# A Helical Minibinder Against a PD-(D/E)XK Nuclease Family Transposase

The target is a PD-(D/E)XK nuclease family transposase from Lachnospiraceae, possibly a single domain of it. The binder is a 94-residue helical minibinder.

Target sequence: MKNPVAYQNKDIISKVFGESMRNKSFRAYGMDIPEIVEILPTNLPAVEANEMRLDNLFRLKDGTIVIVDYESTYSYADKIKYLNYVARTTKRYGLSEKQNQPVRMIVIYTGSIRRGTTRADVDMGCLQFTVEEVFLSDLDAQEIETRFQRKIHSGEILSDEEQMQFIILPLVHKTKEEMQDCIVRCFEMAKKIDSPEIQRIFIIRTDRVYR

Starting design: MSKEEEFEKAYEKFNKRANKVLDKLDDPELKQLVFIMGLFGQAMMPANIEETEKLLNEFLDALEEGDKEKLNKVVNEIIELMDEFVEERKKEKS

This is the structural model for those sequences.
């Protein structure tokens, strides 16, 4: 890849959605995991001059610690990066004298990366390591878009989770052209809405500020 | 340089700057606005790199300055450009 534009997009996604009041929106990604109860610090000391910063670190309601990394390209070598994240997270949070907290390593792939084109596991001999993979391309974009058009037409209010899903909908598409077409359709849907909640997604905040 | 390569470089430049701006923002709604403007930029840039890049940079300027009136003005200009882009796209496909 000559230009890792997808790499830069993953950083924006992480910063926008990782600290949002909409962090319970992991269901918007199609994940069925316990609710987030705490956002944890991610500045972990580096052993080497090459600092590595995690995208997001969370504690779930059941006590599980979740490491989330967003990827817009697939690299098998990233397994070493993820293992490093797990080891450092376990050192800070998982080896308390009171309990050993389980850790989950979740990789969220944007729409250009399809299920069946990645490998979740590595066998290192002394350790078998597997990441959990979420593919935004697995979401049924047509069903989601149709459902939102129906809700918008009826004047139904979108929940915070649904608003996040509407905003990320372009990211579920496999190609840049499909993504761009989706952006256009979402923009047109937002313009047709005479509802404060839905206009907040693309237009209403602008209208309020403009006025 | 091909048109595709020109687009990819321009959008990568925006992404890098947007990342730095996001590090300094505390308001989740402003962060969401950055993401949305980035989506509009990604849609429009292949057709109009120069004007799109100009407006996106002005948008990030307004965020860094904390200038609410400048932010409102540039966001509305981006929306107007998006309206023009959508209408031109409809004519090309009809």
């Amino acid at each position: 890849m000559k230009n890792p534009v997808a790499y830069q997009n993953k950083d924006i996604i992480s910063k926008v959605f990782g600290e949002s009041m909409r962090n319970k929106s992991f269901r918007a990604y199609g994940m069925d995991i316990p609710e987030i109860v705490e956002i944890l610090p991610t500045n972990l000391p580096a052993v080497e001059a090459n600092e590595m910063r995690l995208d997001n670190l969370f504690r779930l309601k059941d006590g599980t610690i979740v490491i989330v990394d967003y990827e817009s390209t697939y690299s098998y070598a990233d397994k070493i990066k993820y293992l490093n994240y797990v080891a450092r997270t376990t050192k800070r949070y998982g080896l308390s004298e009171k309990q050993n907290q389980p850790v989950r390593m979740i990789v969220i792939y944007t729409g250009s990366i399809r299920r069946g084109t990645t490998r979740a596991d590595v066998d290192m001999g002394c350790l078998q390591f597997t990441v959990e993979e979420v593919f935004l391309s697995d979401l049924d974009a047509q069903e989601i878009e149709t459902r939102f058009q129906r809700k918008i037409h009826s004047g139904e209010i979108l929940s915070d989770e649904e608003q996040m899903q509407f905003i990320i909908l372009p990211l579920v598409h496999k190609t840049k052209e499909e993504m761009q077409d989706c952006i256009v359709r979402c923009f047109e849907m937002a313009k047709k809405i005479d509802s404060p909640e839905i206009q907040r997604i693309f237009i209403i905040r602008t209208d309020r500020v403009y006025r | 340089m091909s048109k595709e390569e020109e687009f990819e470089k321009a959008y990568e430049k925006f992404n890098k700057r947007a990342n730095k701006v996001l590090d300094k923002l505390d308001d989740p709604e402003l962060k969401q606005l950055v993401f949305i403007m980035g989506l509009f930029g990604q849609a429009m840039m292949p057709a109009n790199i120069e004007e799109t890049e100009k407006l996106l940079n002005e948008f990030l300027d307004a965020l860094e300055e904390g200038d609410k009136e400048k932010l409102n003005k540039v966001v509305n200009e981006i929306i107007e450009l998006m309206d023009e882009f959508v209408e031109e796209r409809k004519k090309e496909k009809s």

The site is a greasy groove with a charged rim. Its floor comes from the target's Val16 and Phe17 in a loop, Ile167, Pro170 and Leu171 on one helix, Ile183, Val184 and Phe187 on another, and Ile201 and Phe202 on a third. Around it sit the target's Lys15, Lys176, Asp181, Glu188, Lys191 and Arg200. The binder covers this with helices 1, 2 and 4, and helix 2 lies over the middle.

The structures are models, and whether a swap helps, hurts or leaves binding unchanged is likewise a computed judgment, not a measurement. The starting design is the first incumbent; a mutant replaces it only by ranking better.

## 1. Phe35 and Phe40

This mutant carries tryptophan in place of Phe35 and tyrosine in place of Phe40, both on helix 2. Phe35 packs against the target's Val16, Phe17, Ile167 and Leu171; Phe40 against its Ile183, Phe187 and Phe202.

The mutant ranks level with the incumbent, which stays. Trp35 keeps most of its contacts but trades Ile167 for Ile13. Tyr40 loses Ile183, yet its side chain hydrogen-bonds to the backbone of the target's Phe202. Gains and losses probably offset each other.

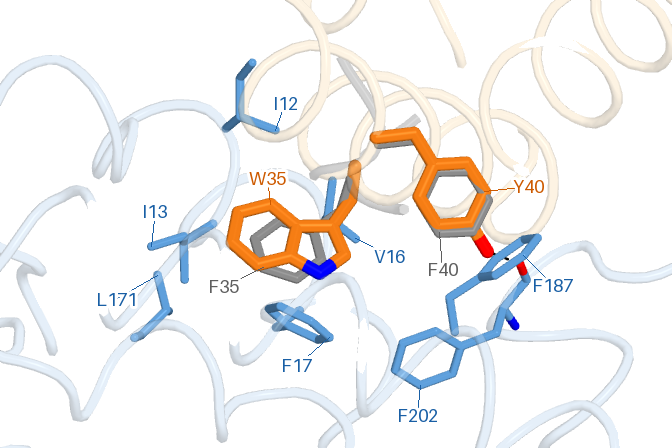
Close-up of tryptophan in place of Phe35 and tyrosine in place of Phe40 (old side chains gray, new ones orange), with target residues including Val16, Phe17, Phe187 and Phe202 in blue. Dashes in these pictures mark polar contacts in a single prediction; the text goes by what most predictions agree on, which may be fewer bonds.

## 2. Tyr11 and Asn19

On helix 1, histidine goes in place of Tyr11, which has no steady partner, and alanine in place of Asn19, which hydrogen-bonds to the target's Lys15 through both backbone and side chain.

Again the ranking hardly moves, and the incumbent stays. Ala19 still rests on Lys15 without those hydrogen bonds, and His11 only grazes the target's Tyr7. The polar link to Lys15 is perhaps worth little at this exposed edge.

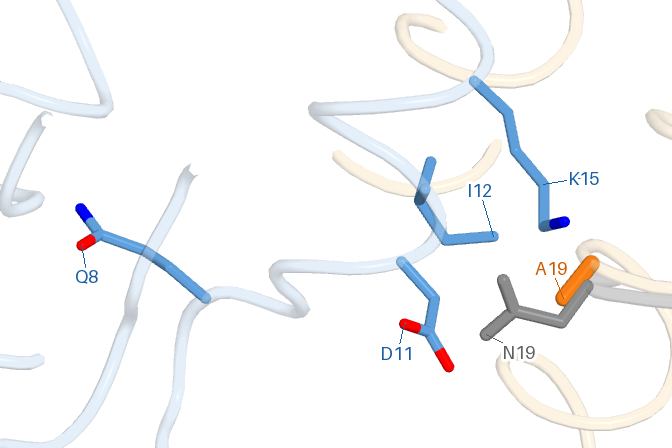
Close-up of alanine in place of Asn19, with the target's Gln8, Asp11, Ile12 and Lys15.

## 3. Phe35 and Leu39

Here methionine stands in place of Phe35 and alanine in place of Leu39, one helical turn further along. Leu39 packs against the target's Pro170 and Ile183.

This mutant ranks worse, so the incumbent stays. Met35 still reaches Val16, Phe17 and Ile167 but no longer Leu171, while Ala39 gives up both of its old partners for the target's Tyr7. Lost greasy surface is the likely cause, though the two swaps cannot be separated.

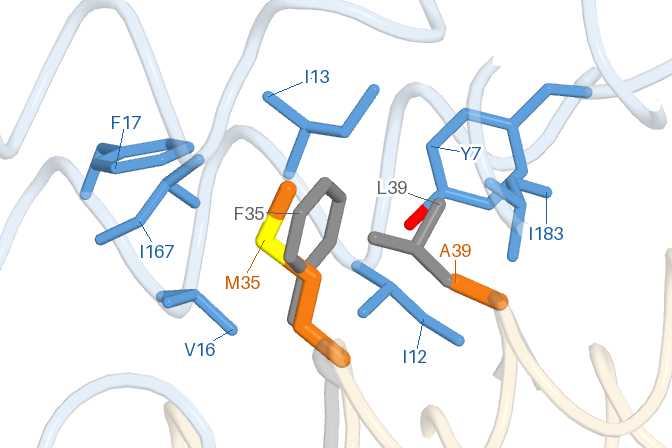
Close-up of methionine in place of Phe35 and alanine in place of Leu39, with target residues including Val16, Phe17, Ile167 and Ile183.

## 4. Glu8, Phe35 and Ala43

Three swaps come together: asparagine in place of Glu8, which forms a salt bridge with the target's Lys176 from helix 1; asparagine in place of Phe35; and valine in place of Ala43, which packs against the target's Ile183 from helix 2.

The result ranks far worse, and the incumbent holds. The model finds no binding pose it can trust, so there are no new contacts to read. A polar Asn35 facing a greasy pocket is a plausible culprit, but the other swaps may contribute.

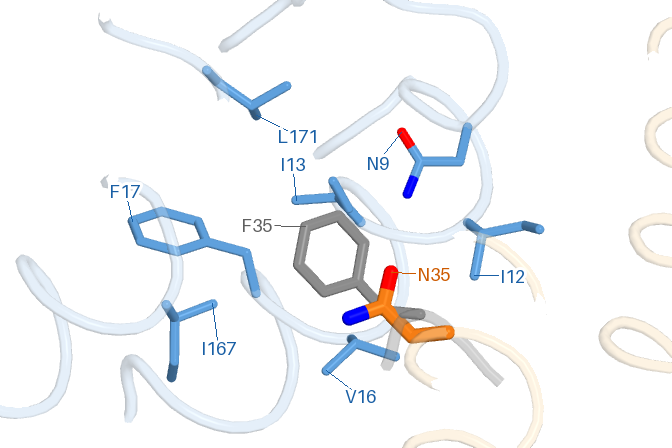
Close-up of asparagine in place of Phe35, with target residues including Val16, Phe17, Ile167 and Leu171.

## 5. Gln32, Phe35 and Val86

Tyrosine replaces Gln32, which packs against the target's Ile167 from helix 2. Isoleucine is in place of Phe35, and asparagine in place of Val86, a helix 4 residue set against the target's Val184, Phe187 and Glu188.

With these swaps the mutant falls far below the incumbent, which is kept. No reliable placement emerges. Asn86 puts a polar group among greasy neighbors, and Ile35 lacks the aromatic ring; either could matter, and nothing here tells them apart.

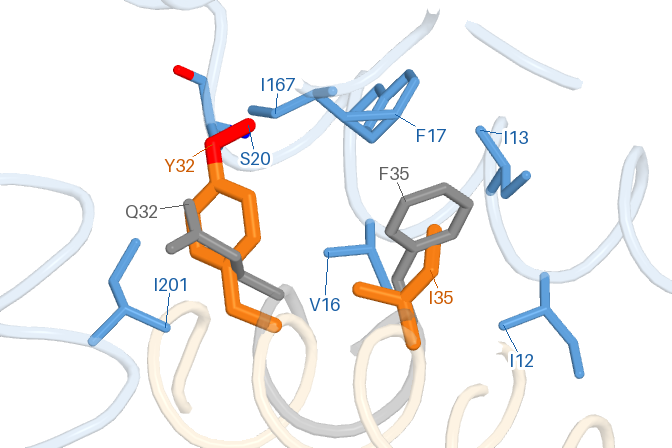
Close-up of isoleucine in place of Phe35 and tyrosine in place of Gln32, with target residues including Val16, Phe17, Ile167 and Ile201.

## 6. Leu22, Phe85 and Val86

Glutamine is in place of Leu22, which covers the target's Ile12, Lys15 and Val16 from helix 1. On helix 4, tryptophan takes the place of Phe85, a neighbor of the target's Val184, and histidine that of Val86.

Far worse is the computed verdict, and the incumbent remains. The model again cannot place the binder with confidence. Two greasy contact residues have become polar, which probably weakens the packing, but the larger Trp85 could also be at fault.

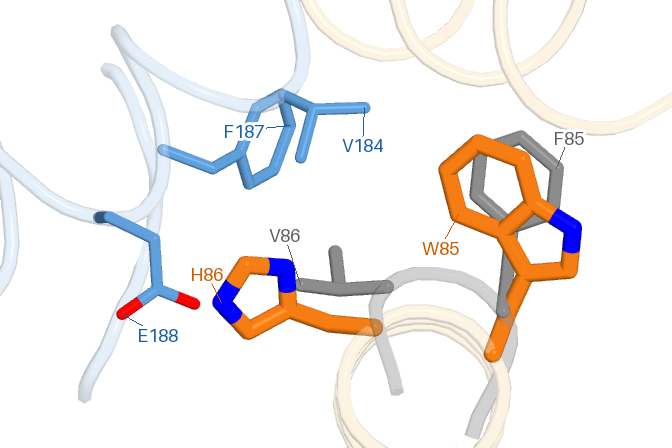
Close-up of histidine in place of Val86 and tryptophan in place of Phe85, with the target's Val184, Phe187 and Glu188.

## 7. Leu39, Phe40 and Val75

This mutant has alanine in place of Leu39, glutamine in place of Phe40, and lysine in place of Val75, which touches the target's Thr206 from helix 4.

It ranks far worse than the incumbent, which carries on. Without a dependable pose, the new contacts are unknown. All three swaps remove greasy surface, two of them from the middle of helix 2, and that shared loss is the simplest inference.

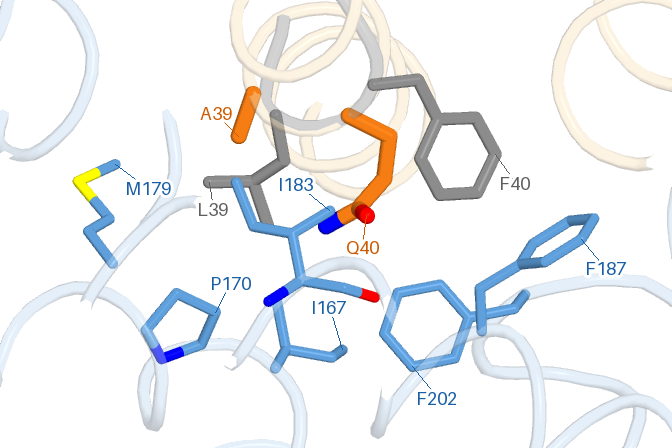
Close-up of glutamine in place of Phe40 and alanine in place of Leu39, laid onto the earlier design's pose, with target residues including Pro170, Ile183, Phe187 and Phe202.

## 8. Glu29, Lys68 and Ile79

Histidine is in place of Glu29 at the start of helix 2 and arginine in place of Lys68 on helix 4; neither old residue has a steady partner. Asparagine is in place of Ile79, which packs against the target's Phe187 from helix 4.

The mutant drops far down the ranking, leaving the incumbent in place. The pose shifts, and Phe35 loses Ile167 and Leu171. His29 finds the target's Glu197, Arg68 finds nothing, and Asn79 only brushes Phe187, Lys191 and Phe202. Polar Asn79 suits this greasy spot poorly, a likely but unisolated cause.

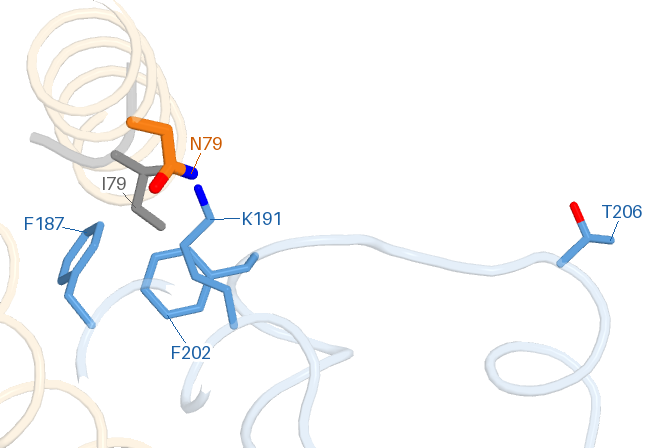
Close-up of asparagine in place of Ile79, with the target's Phe187, Lys191, Phe202 and Thr206.

## 9. Asp23, Met82 and Arg89

Glutamate is in place of Asp23, which pairs with the target's Lys15 from helix 1. On helix 4, glutamate is in place of Met82, packed against the target's Val184 and Phe187, and serine in place of Arg89, which bridges to the target's Asp181 and covers Val184.

Predicted binding is far worse, so the incumbent survives. No trustworthy pose appears. Glu82 places a charge against greasy side chains, and Ser89 cannot form the old salt bridge; both are reasonable suspects.

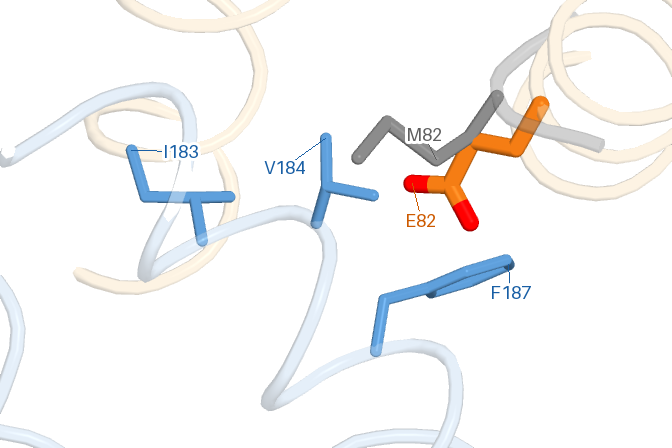
Close-up of glutamate in place of Met82, laid onto the earlier design's pose, with the target's Ile183, Val184 and Phe187.

## 10. Glu29, Ile36 and Asp83

Serine is in place of Glu29. Tryptophan is in place of Ile36, which packs against the target's Phe202 from helix 2, and also in place of Asp83, which touches the target's Phe187 and bridges to its Lys191 from helix 4.

The computed ranking is worse, and the incumbent stays. Trp36 actually gains contacts, reaching Ile167, Pro170, Ile201 and Phe202. Trp83 keeps Phe187 and Lys191 but not the salt bridge, and Ser29 just grazes Arg200. The lost charge pairing may outweigh the added surface.

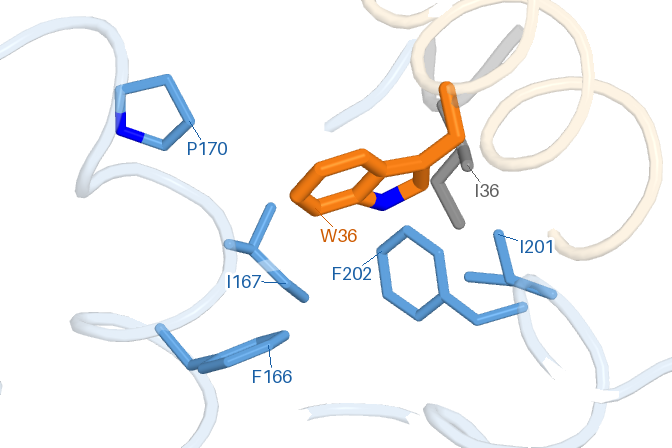
Close-up of tryptophan in place of Ile36, with target residues including Ile167, Pro170, Ile201 and Phe202.

## 11. Met37 and Phe40

Arginine is in place of Met37, a helix 2 residue with no steady partner, and tyrosine is again in place of Phe40, which packs against the target's Ile183, Phe187 and Phe202.

This one ranks better and becomes the incumbent, so Arg37 and Tyr40 are carried forward. The side chains of Arg37 and Tyr40 hydrogen-bond to the backbones of the target's Ile201 and Phe202 respectively, and Glu29 now bridges to its Arg200. The added polar links probably help. Tyr40 ranked level beside Trp35, but no mutant tests Arg37 alone.

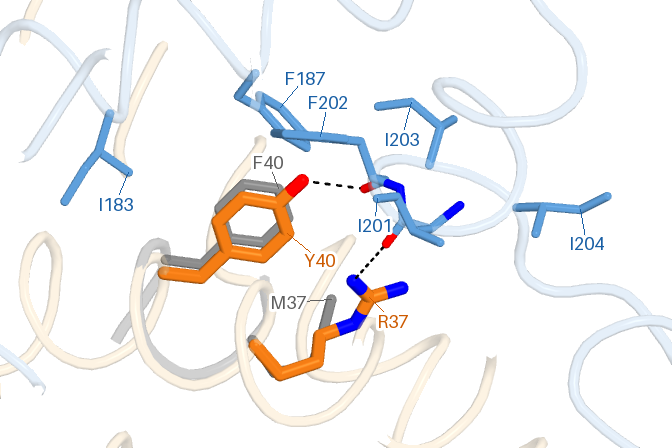
Close-up of tyrosine in place of Phe40 and arginine in place of Met37, with target residues including Phe187, Ile201 and Phe202.

## 12. Lys13, Ile36 and Glu69

Arginine is in place of Lys13 on helix 1 and lysine in place of Glu69 on helix 4, neither near a steady partner. Valine is in place of Ile36, which now packs against the target's Ile201 and Phe202.

The mutant ranks better and takes over as incumbent with all three swaps. Val36 keeps both contacts, and the other two new residues still touch nothing steadily. The contacts do not explain the gain; they show only that a smaller greasy residue is tolerated at 36.

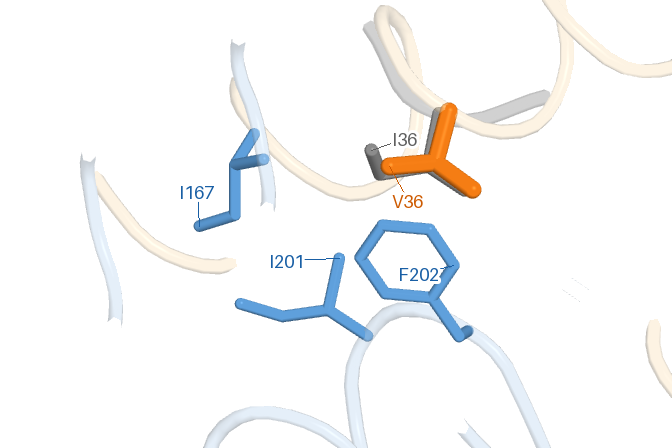
Close-up of valine in place of Ile36, with the target's Ile167, Ile201 and Phe202.

## 13. Lys31, Gln32 and Val36

All on helix 2, isoleucine is in place of Lys31, which lies against the target's Val16; methionine is in place of Gln32, which touches the target's Ile201; and isoleucine returns in place of Val36.

This ranks far worse, and the incumbent stands. The model does not commit to a pose. Because Ile36 was present in earlier confident designs, it is unlikely to be the sole problem; losing polar character at 31 and 32 is the likelier one.

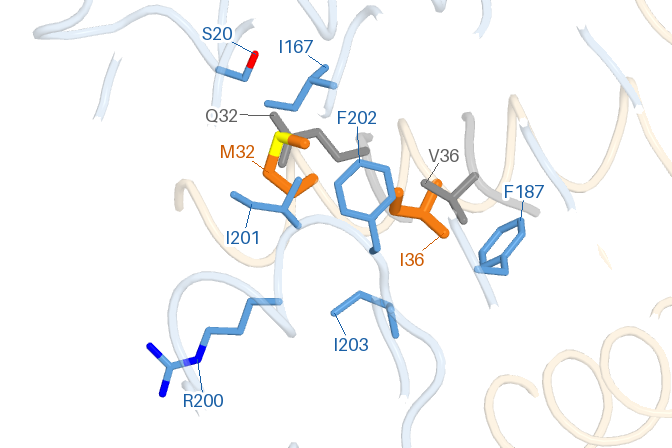
Close-up of isoleucine in place of Val36 and methionine in place of Gln32, with target residues including Ser20, Ile201 and Phe202.

## 14. Phe35 and Phe85

Methionine is once more in place of Phe35, still packed against the target's Val16, Phe17, Ile167 and Leu171, and tyrosine is in place of Phe85, beside its Val184.

The mutant ranks far worse; the incumbent is unchanged. Met35 loses Leu171 but gains Ile12, while Tyr85 keeps Val184. Leu39 also lets go of Pro170. Loss of the aromatic ring at 35 may be costly, though Tyr85 shares the blame.

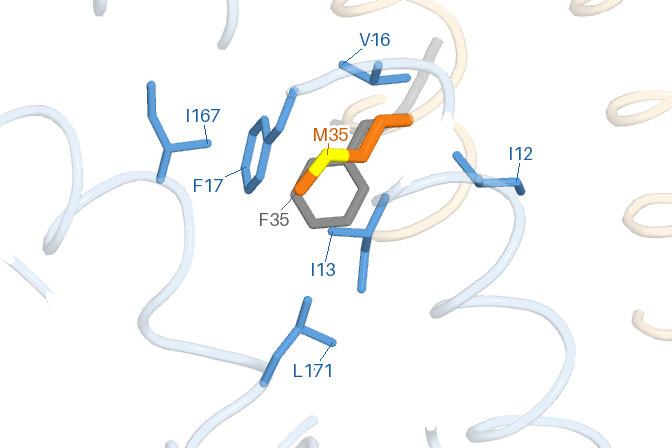
Close-up of methionine in place of Phe35, with target residues including Val16, Phe17, Ile167 and Leu171.

## 15. Glu4, Leu22 and Met82

Aspartate is in place of Glu4, which bridges to the target's Lys176 from helix 1. Glycine is in place of Leu22, over the target's Ile12, Lys15 and Val16, and lysine in place of Met82, against its Val184 and Phe187.

Far worse again, and the incumbent remains. The pose shifts: Asp4 loses its partner, Gly22 scarcely meets Lys15, and Lys82 sits near the target's Lys191, like charge by like charge. That repulsion, plus lost packing at 22, probably hurts.

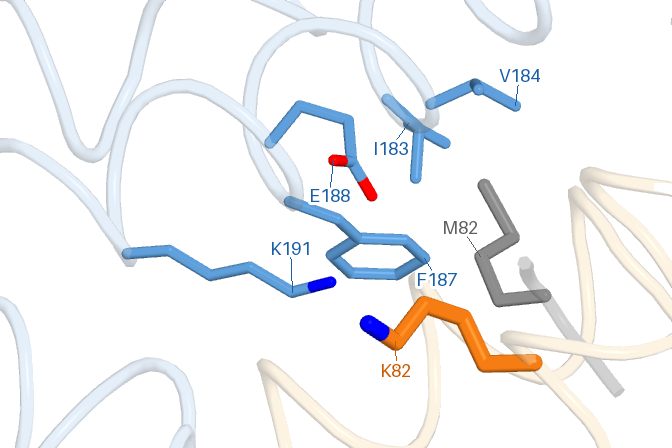
Close-up of lysine in place of Met82, with target residues including Val184, Phe187 and Lys191.

## 16. Leu22, Glu29 and Ile79

Valine is in place of Leu22; proline is in place of Glu29, which now packs against and bridges to the target's Arg200; and valine is in place of Ile79, against its Phe187.

The ranking is essentially unchanged, and the incumbent stays. Val22 keeps only Lys15 and Pro29 has no steady partner, but Val79 holds Phe187 and adds Ile203. Conserving greasy character at 22 and 79 may offset the lost salt bridge.

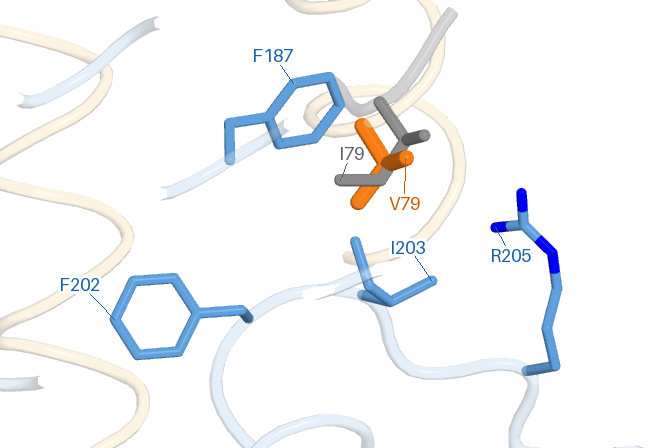
Close-up of valine in place of Ile79, with the target's Phe187, Phe202, Ile203 and Arg205.

## 17. Tyr11, Tyr40 and Met82

Tryptophan is in place of Tyr11, which grazes the target's Ala6. Methionine is in place of Tyr40, which packs against the target's Ile183, Phe187 and Phe202 and hydrogen-bonds to the backbone of Phe202. Phenylalanine is in place of Met82.

This mutant ranks far worse, so the incumbent holds. Trp11 hydrogen-bonds to the backbone of Ala6, and Phe82 adds Ile183 to its old partners. Met40, however, keeps only Phe202 and cannot replace the hydrogen bond, a probable reason for the fall.

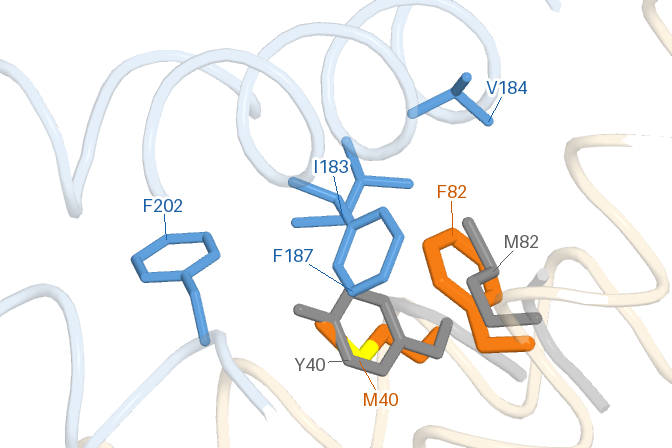
Close-up of methionine in place of Tyr40 and phenylalanine in place of Met82, with the target's Ile183, Val184, Phe187 and Phe202.

## 18. Gln32, Leu81 and Phe85

Glutamate is in place of Gln32, which packs against the target's Ile201. On helix 4, phenylalanine is in place of Leu81, which has no steady partner, and valine in place of Phe85, next to the target's Val184.

The mutant ranks better and becomes the incumbent with all three swaps. Glu32 keeps Ile201 and hydrogen-bonds through its side chain to the backbone of Gly18 and to Ser20. Phe81 touches nothing steadily, and Val85 barely meets Val184. The pose shifts and Glu29 loses Arg200, so the new polar links at 32 are the likeliest benefit, not a proven one.

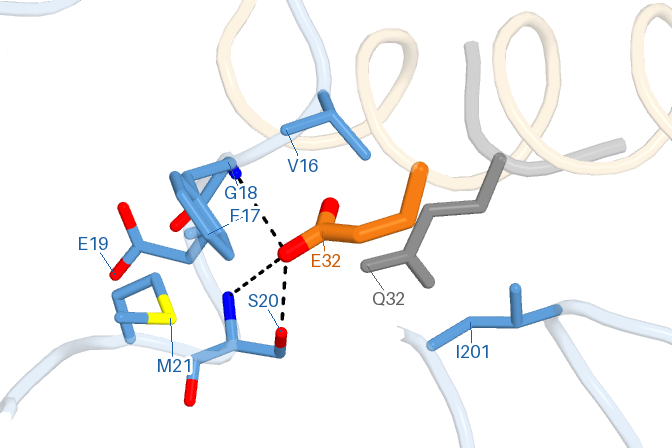
Close-up of glutamate in place of Gln32, with target residues including Gly18, Ser20 and Ile201.

## The best design

The best design overall is this last incumbent, carrying Arg13, Glu32, Val36, Arg37, Tyr40, Lys69, Phe81 and Val85. It is predicted to rank far better than the starting design, with a confidently modelled interface.

Final design: MSKEEEFEKAYERFNKRANKVLDKLDDPELKELVFVRGLYGQAMMPANIEETEKLLNEFLDALEEGDKKKLNKVVNEIIEFMDEVVEERKKEKS

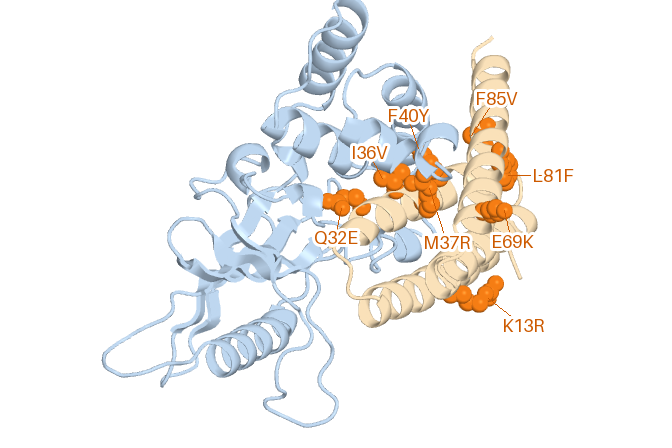
The whole final complex, with the target pale blue, the binder pale orange and the side chains that differ from the start shown as orange spheres.

## What this target wants from a binder

The predictions favor a greasy helix 2 edged with well-placed polar groups. Position 35 wants a large aromatic: tryptophan holds level, while every mutant with methionine, isoleucine or asparagine there ranks lower, always alongside other swaps. Leucine at 39 looks worth keeping, since both mutants with alanine fall. At 40, tyrosine suits the target's Phe187 and Phe202 while bonding to the backbone; glutamine and methionine appear only in poor mutants. Position 36 accepts isoleucine or valine, and the one mutant with tryptophan there ranks worse.

Polar reach pays around this core. Arginine at 37 and glutamate at 32 meet target backbone, and both arrive in mutants that rank better, though neither is isolated. Tyrosine or methionine at 32 appears only in failures.

On helix 4, keep 79 and 86 greasy and leave methionine at 82: glutamate, lysine and even phenylalanine there all accompany large losses. Position 85 is less clear, because valine is in a better mutant while tyrosine and tryptophan are in far worse ones. Aspartate at 83 and arginine at 89 pair with the target's Lys191 and Asp181, and mutants lacking either rank lower. On helix 1, position 22 tolerates valine, but glutamine and glycine coincide with steep drops.

Above all, avoid polar or charged side chains facing the greasy groove, and avoid placing positive charge beside the target's Lys191. Most swaps came in groups, so these are leanings to test singly, not rules.